# Nanobody substitutions against a HIG1 domain-containing protein

The target is a HIG1 domain-containing protein from Methylobacteriaceae: MSKFTYGAASFAGGVLLMLYVAQLAHKATKLGHSISHFMITDNWQITVAAAVMMIAGYQIMMKAKKEA

The starting nanobody, numbered sequentially along its chain, is: QVQLQESGGGLVQPGGSLRLSCAASGFTNAKWYMGWFRQAPGKEREFVAASSSGSGYTNYADSVKGRFTISTDNAKNTVYLQMNSLNSGDTAVYYCAALVLRPPSPFFYEYPDYWGQGTQVTVSS

The two are predicted to dock like this:
Amino acid sequence: MSKFTYGAASFAGGVLLMLYVAQLAHKATKLGHSISHFMITDNWQITVAAAVMMIAGYQIMMKAKKEA
Amino acid sequence: QVQLQESGGGLVQPGGSLRLSCAASGFTNAKWYMGWFRQAPGKEREFVAASSSGSGYTNYADSVKGRFTISTDNAKNTVYLQMNSLNSGDTAVYYCAALVLRPPSPFFYEYPDYWGQGTQVTVSS
Repeated sequence: MSKFTYGAASFAGGVLLMLYVAQLAHKATKLGHSISHFMITDNWQITVAAAVMMIAGYQIMMKAKKEA
Repeated sequence: QVQLQESGGGLVQPGGSLRLSCAASGFTNAKWYMGWFRQAPGKEREFVAASSSGSGYTNYADSVKGRFTISTDNAKNTVYLQMNSLNSGDTAVYYCAALVLRPPSPFFYEYPDYWGQGTQVTVSS
């Protein structure tokens, strides 16, 4: 019950955070900066956190479905 | 309140040099991304150079590579554009612009955060 909900919340939160950092990267490209430099080199902490939340959330959701 | 102020523009002979400055006021302890742009009469605004506060990232338009050098002084929140070997094609109003990153917030500003008013550079014989 709550395992699936926690997994779904983690996945959705990760997606929202990834969209946030991508939107910042897009604004930075308007100033002549690289998306990859922005997301991977300069702000990797946010990007990695978002990816981990998405991956962990998906895995929790799939495990919860299997156990039900 | 954050403001950008360009300076260092002027009249220069072909082959000469100028150093433009873009000083930011009103923000501290913020990560920023800056760019220089220029617009000649009757032409669209074009990208010139970019730099960031937290890294050695620089990017230059092909038309200015090897002649222009961008640098930053994070302690002064100032970006410099050293322009060498100037020619008549470099005549334009030069603008600086910045995106300032702040700690995470539920509210997000959509547009480039700040633009300067511009400084005229004129290259004439």

All structures and effects on binding here are presumably reasonable computed guesses, and none has been measured.

## K31V + G54V + Y57N

Together, K31V + G54V + Y57N bring a large predicted loss. In the starting binder, K31 in CDR1 hydrogen-bonds to the target's N43 and the backbone of D42. In CDR2, G54 grazes target D42, while Y57 lies against target H33, S34 and H37 and hydrogen-bonds to the backbone of G32 and S34. Valine's side chain cannot form hydrogen bonds, and asparagine lacks tyrosine's broad ring. The variant cannot be placed reliably on the target, so the responsible substitution is unknown.

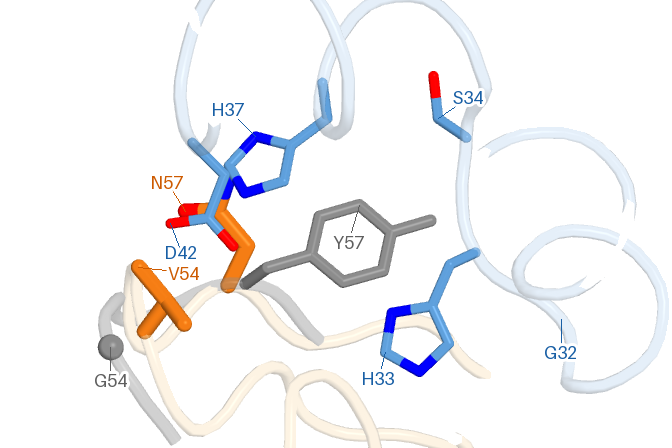
Y57N and G54V, laid onto the earlier pose near target G32, H33, S34, H37 and D42, with old side chains gray, new ones orange and target residues blue. These views use one predicted model apiece and draw its polar contacts as dashes; a bond that most other predictions lack is treated as absent in the text.

## Y111W

Y111W, in CDR3, is expected to make little difference. The tryptophan keeps the tyrosine's backbone hydrogen bond to target K27 and adds contact with target Y20, L24 and K27. The larger ring fits, but extra contact does not amount to a predicted gain, and the starting design remains the best design so far.

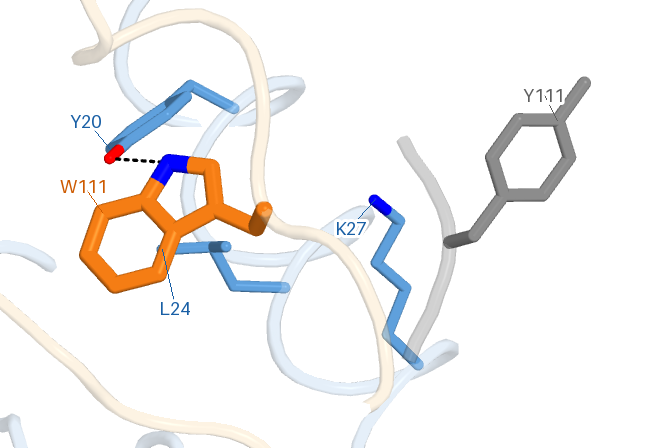
Y111W beside target Y20, L24 and K27, with the old binder laid onto the new pose.

## G35V

On its own, G35V is expected to hurt badly. The binder's G35, at the end of CDR1, only brushes target L31, and with valine there the predicted binding mode becomes uncertain. A branched side chain may crowd the target or disturb the nanobody's own packing. Glycine stays.

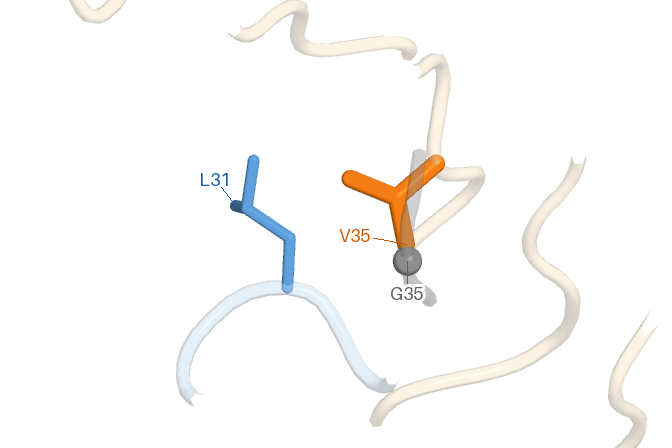
G35V and target L31.

## Y57S + Y109D + P112D

The outcome of Y57S + Y109D + P112D is a predicted loss. Serine removes the CDR2 ring that rests against target H33, S34 and H37. The aspartates add negative charge to CDR3, where Y109 has no persistent contact and P112 only skims target K27. With no dependable model of the complex, the effects of the missing ring and the new charges cannot be separated.

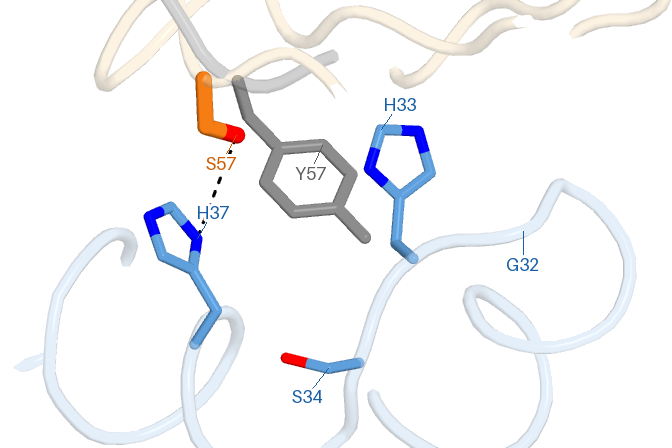
Y57S near target G32, H33, S34 and H37.

## Y33F

Y33F leaves predicted binding about where it was. The binder's Y33, in CDR1, sits against target H33, F38 and D42 and hydrogen-bonds to D42 and N43. Phenylalanine keeps the ring contacts and gives up those bonds, while binder S55 picks up a bond to target D42. The hydroxyl therefore seems dispensable, though removing it earns nothing, and tyrosine is kept.

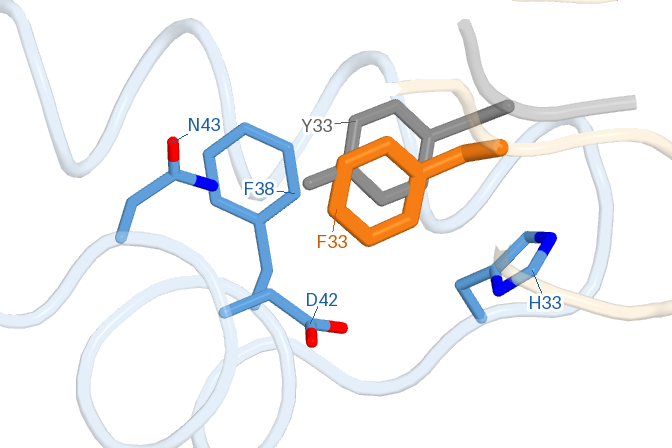
Y33F among target H33, F38, D42 and N43.

## G54S

No clear change is predicted for G54S. Where glycine hardly reaches target D42, serine hydrogen-bonds to it, as does the binder's neighboring S55. Such bonds may do little more than replace bonds to water. The starting design is still the best design so far.

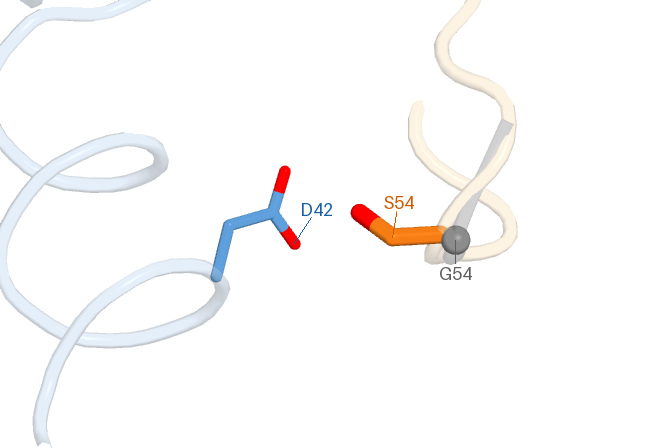
G54S beside target D42.

## F107V

F107V is expected to help. The phenylalanine in CDR3 makes no lasting contact with the target, and the valine only grazes target Y20. Binder S55 gains a hydrogen bond to target D42, but that bond also appears with Y33F and G54S without a benefit. The contacts do not explain the result; perhaps the loop settles more easily without a bulky, unused ring. This becomes the best design so far.

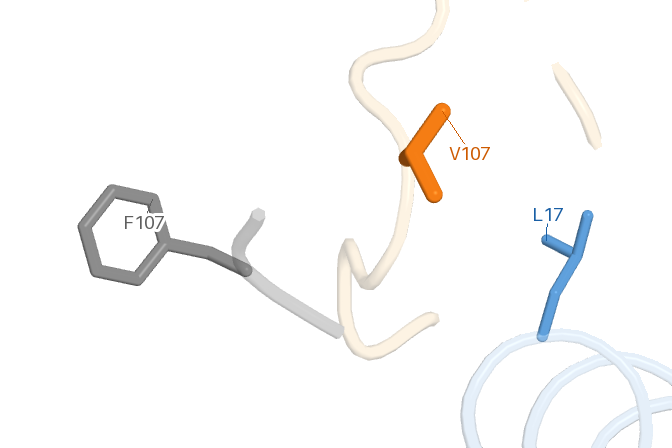
F107V near target L17, with the old binder laid onto the new pose.

## L101R

A predicted loss follows from L101R. The leucine in CDR3 lies against target F38, a natural nonpolar pairing. Arginine trades this for a hydrogen bond to target N43, and binder K31 loses its own bond to N43. The design apparently gives up hydrophobic contact merely to change N43's partner, so leucine stays.

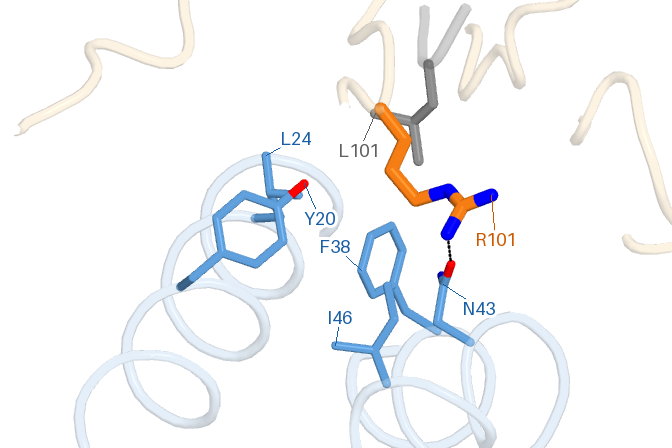
L101R with target Y20, L24, F38, N43 and I46.

## Y57F + L101A + Y111W

Combining Y57F + L101A + Y111W is expected to hurt. F57 still meets target H33 and H37 but loses the contact with S34 and the hydrogen bonds to the target backbone. A101 is too short to keep leucine's contact with target F38. W111 retains its contacts with target L24 and K27 and also reaches F38. Since Y111W was neutral in the starting design, the other substitutions are the likelier causes, though neither is isolated.

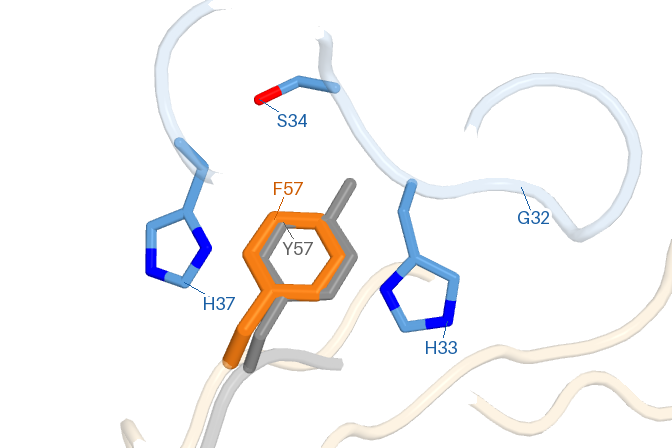
Y57F beside target G32, H33, S34 and H37.

## S55R

With S55R comes a predicted gain. The CDR2 serine hydrogen-bonds to target H37 and D42. Arginine bonds to H37 through its backbone, lies along D42 and forms a salt bridge with it. Pairing a long, positive side chain with this acid seems to outweigh the loss of hydrogen bonds from binder S51 to target H33 and from binder Y57 to target S34. The best design so far now carries F107V + S55R.

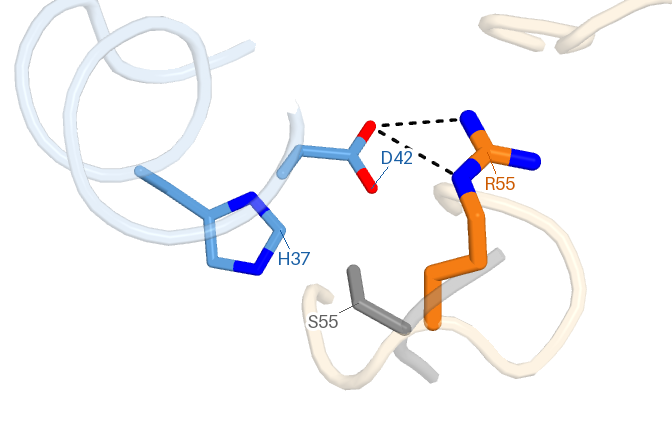
S55R with target H37 and D42.

## M34F + E110L + Y111P

M34F + E110L + Y111P is expected to help. In CDR1, F34 keeps methionine's backbone hydrogen bond to target H33. In CDR3, E110 gives up a salt bridge with target K27, and the leucine replacing it nestles against Y20, Q23, L24 and K27 on the target helix. Binder D113 takes over the salt bridge. Y111 has no stable contact in the preceding design, whereas P111 touches target L24 and bonds to K27 through its backbone.

The loop plausibly benefits from covering a largely nonpolar surface while keeping the lysine paired, although this design cannot apportion the credit. All three substitutions are carried forward.

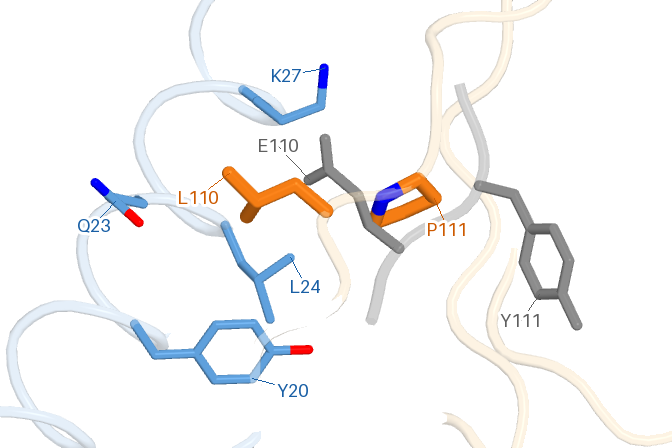
E110L and Y111P against target Y20, Q23, L24 and K27.

## S52Q + R55N + Y57L

For S52Q + R55N + Y57L, all in CDR2, the predicted loss is large. Q52, like serine, makes only glancing contact. N55 offers target D42 a hydrogen bond in place of a salt bridge. L57 still touches target H37 but loses H33, S34 and the bond to G32's backbone. Elsewhere, binder F47 parts from target L31, and binder L110 from target K27. Removing the charge and the aromatic ring together probably loosens the wider interface.

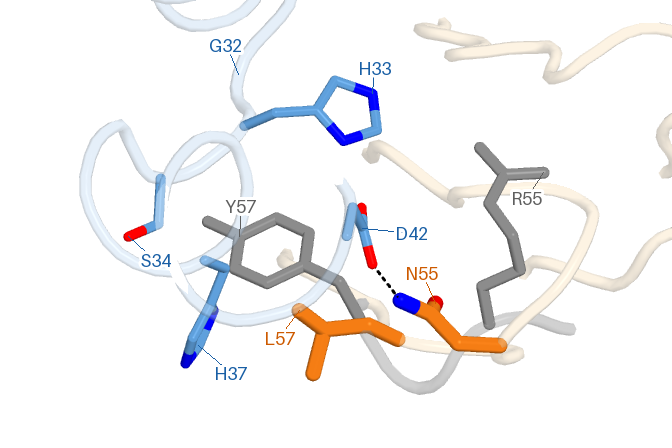
Y57L and R55N near target G32, H33, S34, H37 and D42.

## F34L + F108Y + L110F

The design with F34L + F108Y + L110F shows a predicted loss. L34 preserves the backbone bond to target H33. F108 lies against target L16, L17 and Y20, but the more polar tyrosine only brushes Y20. F110 keeps just Q23 of the leucine's target partners. Binder S51 and Y57 regain hydrogen bonds, while R55 loses some contact with the target and F47 leaves target L31. A poorer CDR3 fit along the helix is a reasonable explanation, without singling out one substitution.

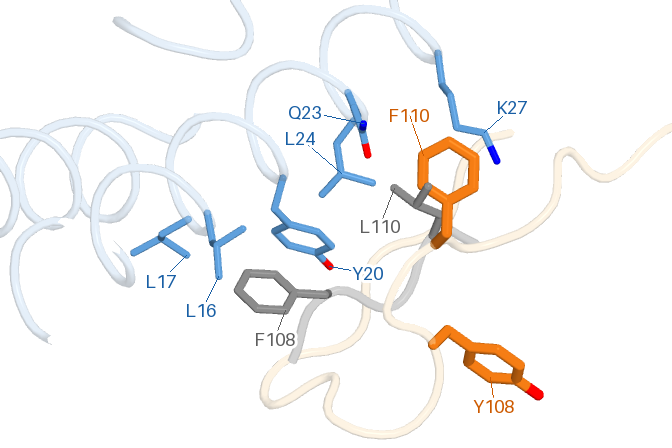
L110F and F108Y along target L16, L17, Y20, Q23, L24 and K27.

## W32Y

W32Y is predicted to be roughly neutral. Neither aromatic side chain at this CDR1 position engages the target consistently, which probably explains the indifference. Tryptophan stays.

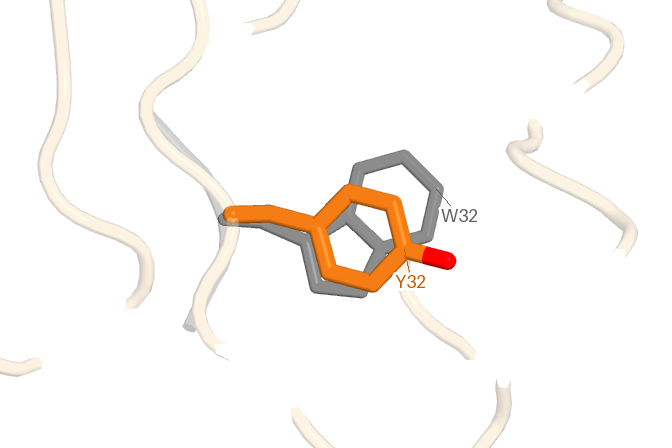
W32Y, with no target residue close enough to be drawn.

## R55S

Going back to serine with R55S is expected to hurt. The salt bridge with target D42 disappears, and serine makes only faint contact with D42 and H37. Binder Y57 recovers its bond to target S34, but binder F47 loses target L31. This reversal supports the value of arginine even after the CDR3 changes, and R55 is retained.

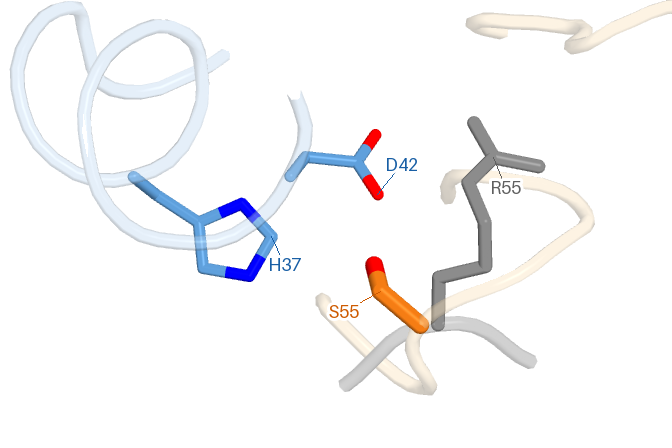
R55S with target H37 and D42.

## P111F

P111F gives a predicted loss. Proline touches target L24 and makes a backbone hydrogen bond to K27, whereas phenylalanine just grazes K27. Binder F47, L101 and F108 also lose contact with target L31, L24 and L16, respectively. Aromatic residues can occupy this position, as earlier designs show, but in the remodelled loop proline's rigidity may hold its neighbors against the helix.

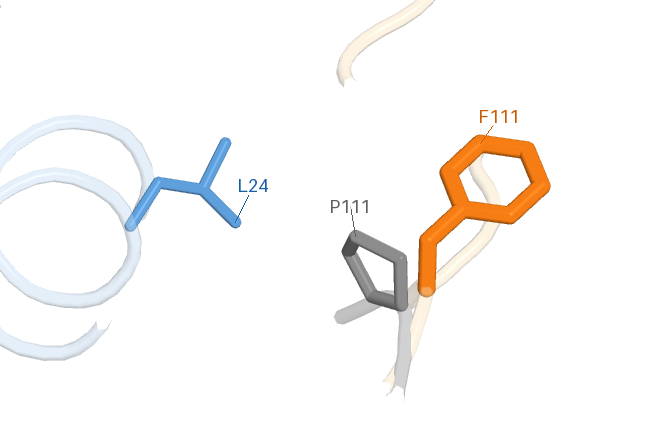
P111F near target L24.

## What the predictions favor

The best design overall carries M34F + S55R + F107V + E110L + Y111P, a large predicted gain over the start, with a confidently modelled interface.

Its sequence is: QVQLQESGGGLVQPGGSLRLSCAASGFTNAKWYFGWFRQAPGKEREFVAASSSGRGYTNYADSVKGRFTISTDNAKNTVYLQMNSLNSGDTAVYYCAALVLRPPSPVFYLPPDYWGQGTQVTVSS

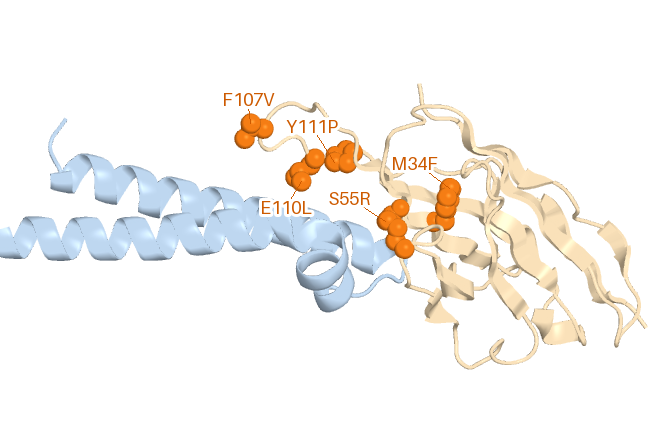
The final complex, with the target pale blue, the binder pale orange and side chains that differ from the start as orange spheres.

Along the target helix from L16 to A28, the predictions favor nonpolar CDR3 side chains that fit closely: L99, L101, F108 and L110, with proline at 111 and the smaller valine at 107. Binder L101 also covers target F38, and D113 supplies a negative partner for target K27.

Around target L31 and the G32–S34 loop, the binder uses framework F37 and F47 together with A50, Y57 and N59. Tyrosine at 57 offers both a ring and a hydrogen bond to the target backbone. Every design replacing it shows a predicted loss, though always alongside other substitutions. Near target D42 and N43, the favored arrangement is a positive arginine at binder position 55, hydrogen bonding from K31, and an aromatic ring at 33, whose hydroxyl appears optional.

The predictions argue against valine at binder position 35, arginine at 101, a return to serine at 55, and phenylalanine in place of P111. Extra bulk or an extra hydrogen bond alone, as in Y111W and G54S, is not enough for a predicted gain.